User: The target is a DUF1830 domain-containing protein from Pleurocapsales, possibly just one domain of it, and the binder is a nanobody.

Target sequence: MPLNEQVVIDQTVNNMLCYYVNSTSKTQLIQVTDDLKVYWKKIVFPQQRILFEAVPEFKLEIQNNQPENIRVTKTILCQKLKVN

Starting nanobody: QVQLVESGGGSVQAGGSLRLSCAASGNISSLFAMGWFRQGPGKEREGVASINLDLGTPYYTDSVKGRFTISQDNAKNTIYLQMNSLKPEDTAMYFCAGRTIIGPIRLRPSRYDYWGRGTQVTVSS

In silico complex, binder last:
Amino acid sequence: MPLNEQVVIDQTVNNMLCYYVNSTSKTQLIQVTDDLKVYWKKIVFPQQRILFEAVPEFKLEIQNNQPENIRVTKTILCQKLKVN
Amino acid sequence: QVQLVESGGGSVQAGGSLRLSCAASGNISSLFAMGWFRQGPGKEREGVASINLDLGTPYYTDSVKGRFTISQDNAKNTIYLQMNSLKPEDTAMYFCAGRTIIGPIRLRPSRYDYWGRGTQVTVSS
């Protein structure tokens, strides 16, 4: 496959670099999703900072830490987490 | 640093099976995902399968879906690739890879930071 197709594919995925910190004292389970599917999940400990790639329209969702009764407690548009 | 060591490669007739293993050591808590890539003669390295280490969610390239299974040990430092119904076109050097970069792109080599030396898989017709 030509290198130019791989570069075009990378450019059509409108990725941006995002930053998130769990500034609470509680362990969080976060996920990044669009309205259709979950792209990934991550456990984030208190004061842990993560860098991640996302599309601006993706949402970072914070779930409660109770696997028997999982609920999204907060949602942040990934565009708001973009590293400037 | 992270070190990755593959094992389990070999020669097999078409229709046969092999199981690859990749043990990770070093600063493994930094890894978001691990995966398997392959490079056949005269071809570019391509993604085969990857797995999110926190959740165990697997992803596959289309040509191996239904035939290959990626999995991880409950201890989390070893991944496997079970390869069933092998075809001659599966012949390649297979590489274990690990990544620290979190993101939605799953099977691109450019997203992987750590690489093993590779293990040869040869499928004869």

How does this design sit on the target?

Reply: All structures and binding effects here are predictions, with no measurements behind them. Numbering runs sequentially along each chain, without an antibody scheme.

The nanobody lies against strands spanning target residues 39–43 and 50–53. From CDR1, Phe32 rests on target Trp40. In CDR2, Asp54 forms a salt bridge with target Lys42 and a hydrogen bond to the Ile43 backbone, while Leu55 leans on Lys41.

From CDR3, Ile102 nestles among target Trp40, Lys42, Ile50 and Phe52 and pairs its backbone with that of Glu53. Binder Ile101 and Arg111 also meet Glu53, the arginine through a salt bridge. Pro104 touches target Tyr39, Glu53 and Phe58, and Arg106 sits near the similarly charged Lys37.

User: The opening round is P104R, in CDR3. What happens?

Reply: It ranks higher than the start and becomes the incumbent. Of the proline's partners, the arginine keeps only target Tyr39, and it brings a positive charge near Lys37, which hardly explains a gain. Elsewhere, though, binder Phe32 now reaches target Lys42, and Asp54 settles against Lys42 and Ile43. Removing the rigid proline may let the loops seat better.

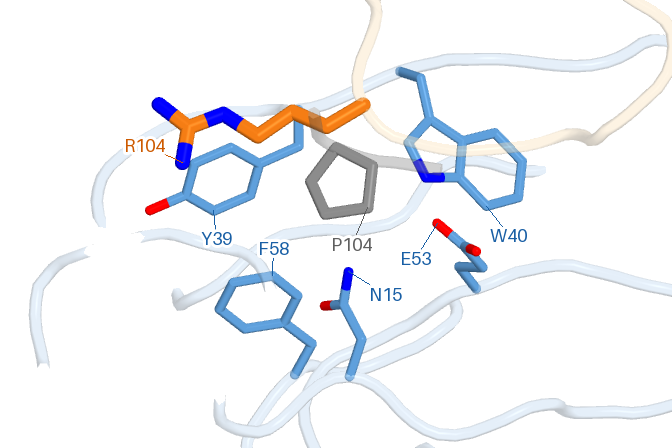
P104R near target Tyr39, Glu53 and Phe58, with the old side chain in gray, the new one in orange and target residues in blue. Each close-up shows one of several predicted models, with close polar atoms joined by dashes; the text goes by what most predictions agree on, which may be fewer bonds.

User: What about R106F, in the same loop?

Reply: Predicted affinity decreases sharply, so Arg106 stays. The arginine has no persistent target contact in this incumbent, and the phenylalanine only grazes target Tyr39 and Trp40. The contacts leave so large a drop unexplained.

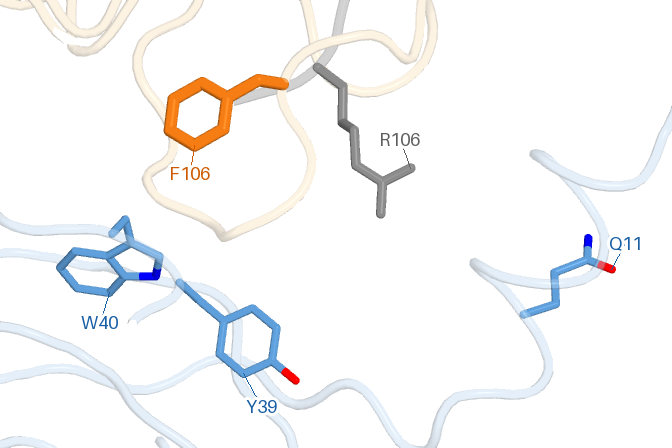
R106F with target Gln11, Tyr39 and Trp40.

User: How does D54E fare in CDR2?

Reply: It is far inferior by the score and is dropped. The aspartate holds target Lys42 and the Ile43 backbone, whereas with glutamate no reliable binding arrangement emerges. The charge is the same, so the extra methylene probably spoils the fit.

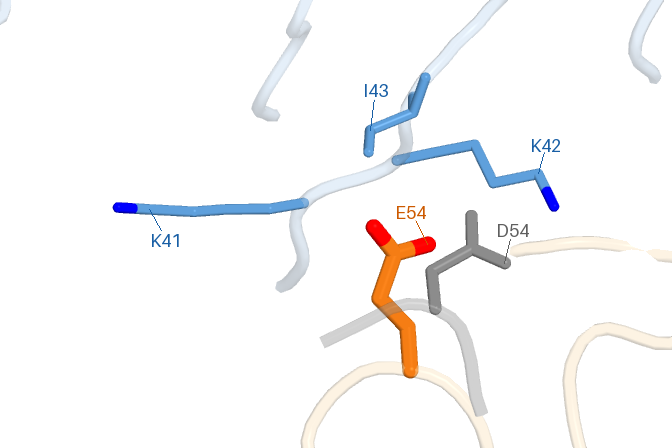
D54E with target Lys41, Lys42 and Ile43.

User: And I105F, back in CDR3?

Reply: Predicted affinity increases, and the swap joins P104R in the incumbent. The isoleucine makes no lasting contact, but the phenylalanine reaches target Val13. Its larger ring plausibly covers a hydrophobic spot that was out of range.

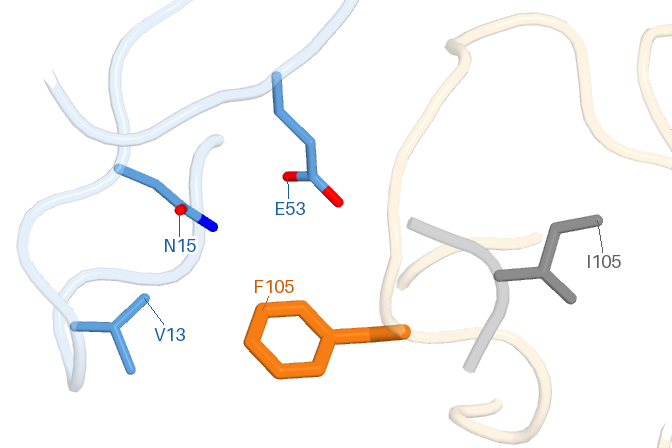
I105F with target Val13, Asn15 and Glu53, the old binder laid onto the new pose.

User: What does Y114H do, at the end of CDR3?

Reply: It ranks about level, and the incumbent keeps Tyr114. Neither ring engages the target consistently, which likely explains the indifference.

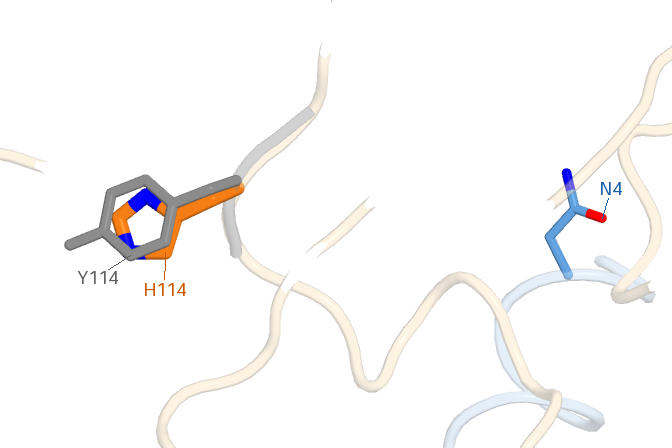
Y114H with target Asn4.

User: This round combines N52D in CDR2 with I101L in CDR3. How does the pair do?

Reply: The pair is superior by the score, and both swaps carry forward. Leu101 keeps the isoleucine's current contacts with target Leu51 and Phe52 and adds Glu53. Asp52 has no stable partner, giving up the asparagine's hydrogen bond to the target Lys41 backbone. Meanwhile binder Phe32 moves from target Lys42 to Trp40, and binder Arg108 loses a salt bridge with target Asp10.

Leucine's branching may suit this strand, or the added negative charge may suit the nearby lysines. Neither swap appears alone, so the credit can't be assigned.

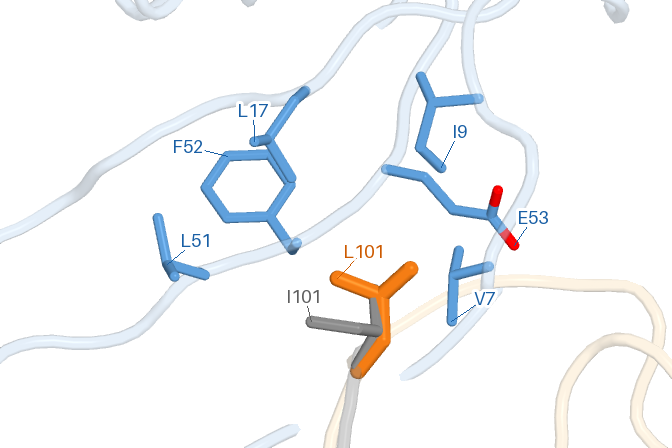
I101L with target residues including Leu51, Phe52 and Glu53.

User: What comes of D54E on this incumbent?

Reply: It ranks lower, and Asp54 remains. This time the glutamate keeps the salt bridge with target Lys42, along with the hydrogen bond and packing at Ile43. However, it no longer lies snugly against Lys42, and binder Phe32 leaves target Trp40. The longer side chain seems to make the same polar links at the expense of the surrounding fit.

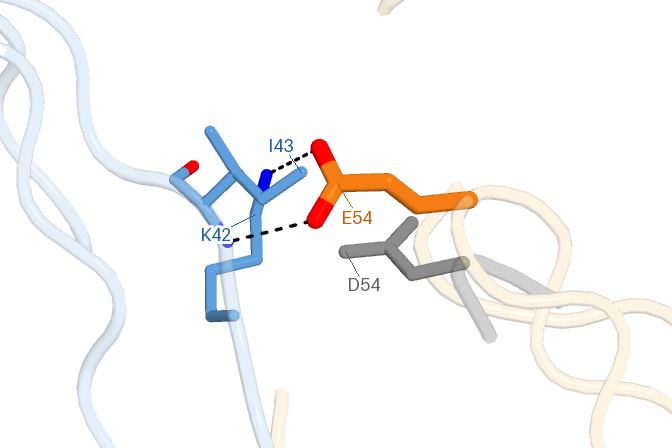
D54E with target Lys42 and Ile43.

User: And D54M?

Reply: A large decrease in predicted affinity leaves the incumbent unchanged. The complex can't be modelled with confidence. Methionine is longer and uncharged, so it presumably can't replace the aspartate's grip on target Lys42 and the Ile43 backbone.

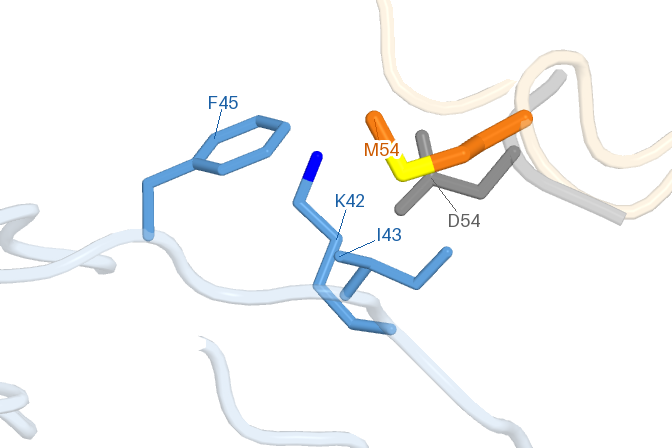
D54M with target Lys42, Ile43 and Phe45.

User: How about F32I, in CDR1?

Reply: That design ranks far lower and is set aside. Where the phenylalanine rests on target Trp40, the isoleucine merely brushes Lys42. The pose shifts, with binder Leu101 picking up target Leu17 and binder Asp54 losing its packing against Ile43. The broad aromatic ring may help set the nanobody's orientation.

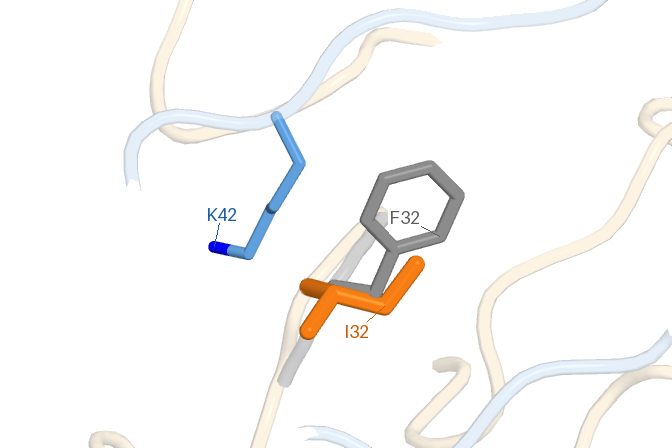
F32I with target Lys42, the old binder laid onto the new pose.

User: What is the effect of G103R, in CDR3?

Reply: By the score it is greatly inferior, so Gly103 is retained. The glycine skims target Trp40 and Glu53, and the arginine variant has no dependable pose. Although Glu53 offers an opposite charge, there may be no room for a long side chain, or the loop may need glycine's backbone freedom.

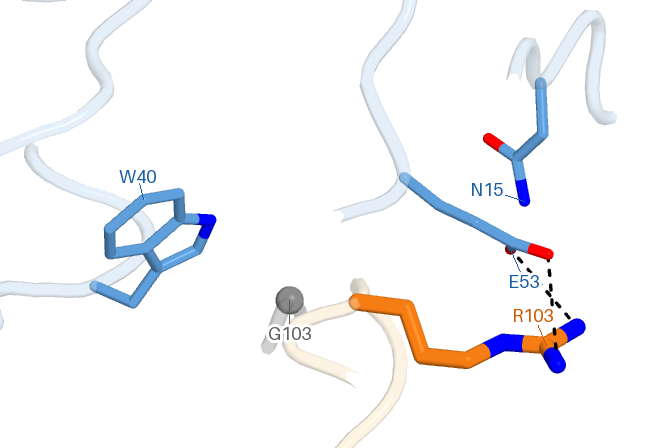
G103R with target Asn15, Trp40 and Glu53.

User: What does D54Y give?

Reply: Predicted affinity decreases steeply, and the incumbent stands. The aspartate's hold on target Lys42 and Ile43 gives way to an uncertain placement. Tyrosine can form hydrogen bonds, but its hydroxyl sits on a bulky, neutral ring, probably too far out to do the same job.

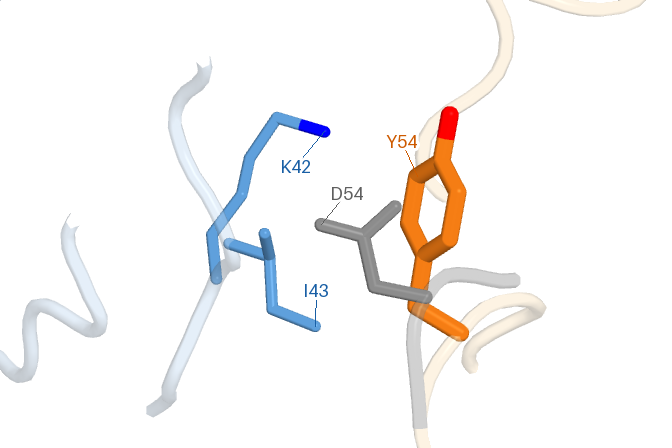
D54Y with target Lys42 and Ile43.

User: And D54L?

Reply: It ranks much lower and is discarded, with no trustworthy docked structure. Leucine branches like aspartate, but offers neither a charge for target Lys42 nor an acceptor for the Ile43 backbone. A similar outline is apparently not enough.

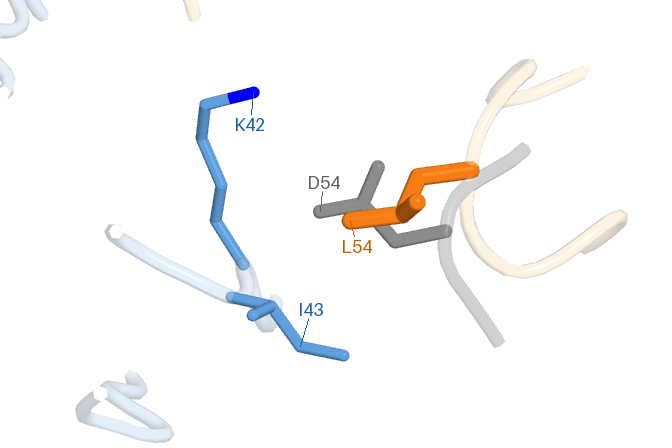
D54L with target Lys42 and Ile43.

User: How does D113Q, late in CDR3, compare?

Reply: Predicted affinity is essentially unchanged, and Asp113 stays. Neither residue keeps up any contact with the target, so this charge seems to matter little.

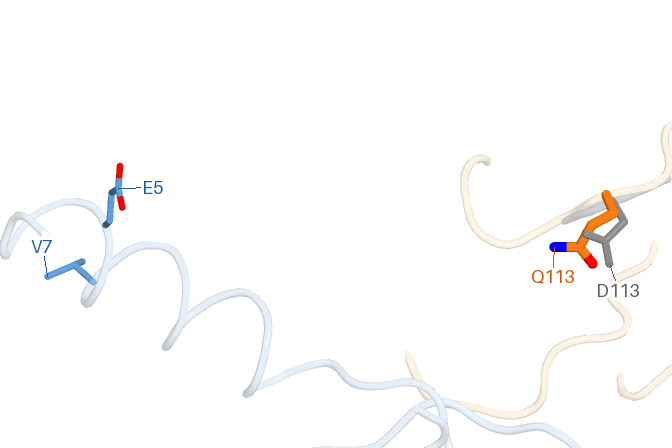
D113Q with target Glu5 and Val7.

User: What happens with L55F, in CDR2?

Reply: This swap ranks higher and enters the incumbent. The leucine touches only target Lys41, while the phenylalanine spreads across Leu29, Lys41, Lys42 and Ile43. Lysines have long hydrocarbon stems, so together with the leucine and isoleucine they plausibly make a good bed for a flat ring.

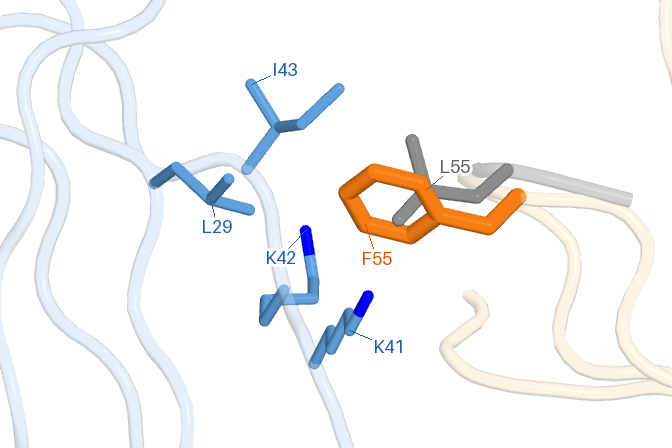
L55F with target Leu29, Lys41, Lys42 and Ile43.

User: What about D54N in CDR2 together with R111S in CDR3?

Reply: The combination is much inferior by the score, and neither swap is kept. Its position on the target is too uncertain to read contacts from. The swaps remove the charges behind Asp54's salt bridge with target Lys42 and Arg111's with target Glu53. Either loss could be responsible, so this round doesn't show what asparagine alone would do.

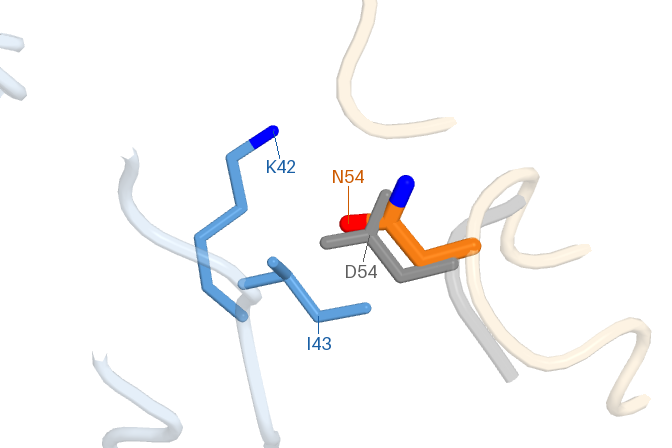
D54N with target Lys42 and Ile43.

User: And I102V, in CDR3?

Reply: It roughly ties by the score, so the incumbent keeps Ile102. The valine preserves the contacts with target Trp40, Lys42 and Phe52 and the backbone hydrogen bonds with Leu51 and Glu53. It falls short of Ile50, and binder Asp54 loses its packing against Lys42. Both side chains are β-branched and suit strand-like pairing, which may be why the trim is tolerated.

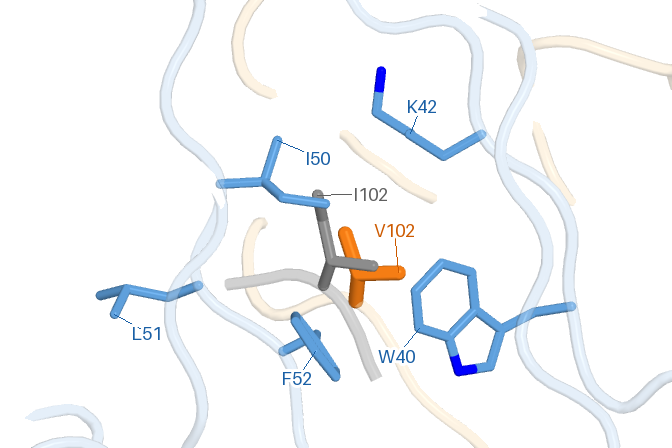
I102V with target Trp40, Lys42, Ile50, Leu51 and Phe52.

User: Which design is best overall?

Reply: The incumbent carrying N52D, L55F, I101L, P104R and I105F. It ranks far higher than the start, and its interface is predicted with confidence.

Final sequence: QVQLVESGGGSVQAGGSLRLSCAASGNISSLFAMGWFRQGPGKEREGVASIDLDFGTPYYTDSVKGRFTISQDNAKNTIYLQMNSLKPEDTAMYFCAGRTLIGRFRLRPSRYDYWGRGTQVTVSS

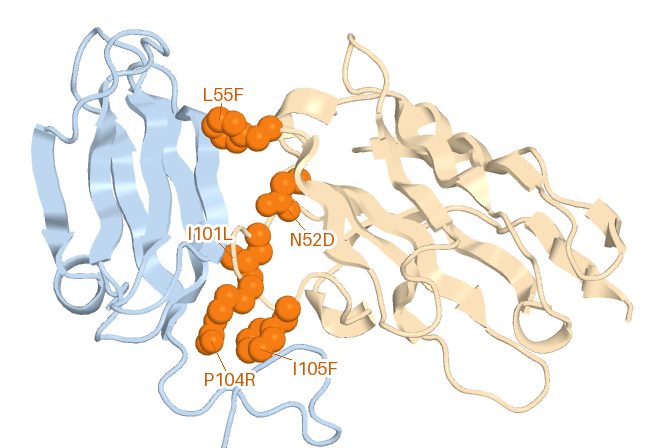
The whole final complex, with the target in pale blue, the binder in pale orange and side chains that differ from the start as orange spheres.

User: So what does this target want from a binder?

Reply: The predictions favor a short acidic side chain at binder position 54, facing target Lys42 and the Ile43 backbone. Aspartate outranks every replacement tried, even glutamate. They also favor aromatic rings on either side: Phe32 against target Trp40, and Phe55 across Leu29 and Lys41 to Ile43.

In CDR3, they favor a branched hydrophobic residue at 102, isoleucine or valine, with its backbone paired to target Leu51 and Glu53. Leu101 lies along that same strand, followed past the pairing by a compact Gly103. Arginine is preferred to proline at 104, where it finally rests on target Tyr39 and Phe58. Phenylalanine is preferred to isoleucine at 105, though its Val13 contact is not evident in the final model.

That model also has binder Arg99 and Arg111 forming salt bridges with target Glu53, and Arg106 hydrogen-bonding to the Tyr39 backbone. The separate worth of Arg99 and Arg111 is untested, as is that of Asp52 and Leu101. The swaps tried at 113 and 114 make little difference.

The predictions argue against a longer or hydrophobic residue at 54, removing the charges at 54 and 111 together, trading the ring at 32 for isoleucine, and placing arginine at 103 or phenylalanine at 106.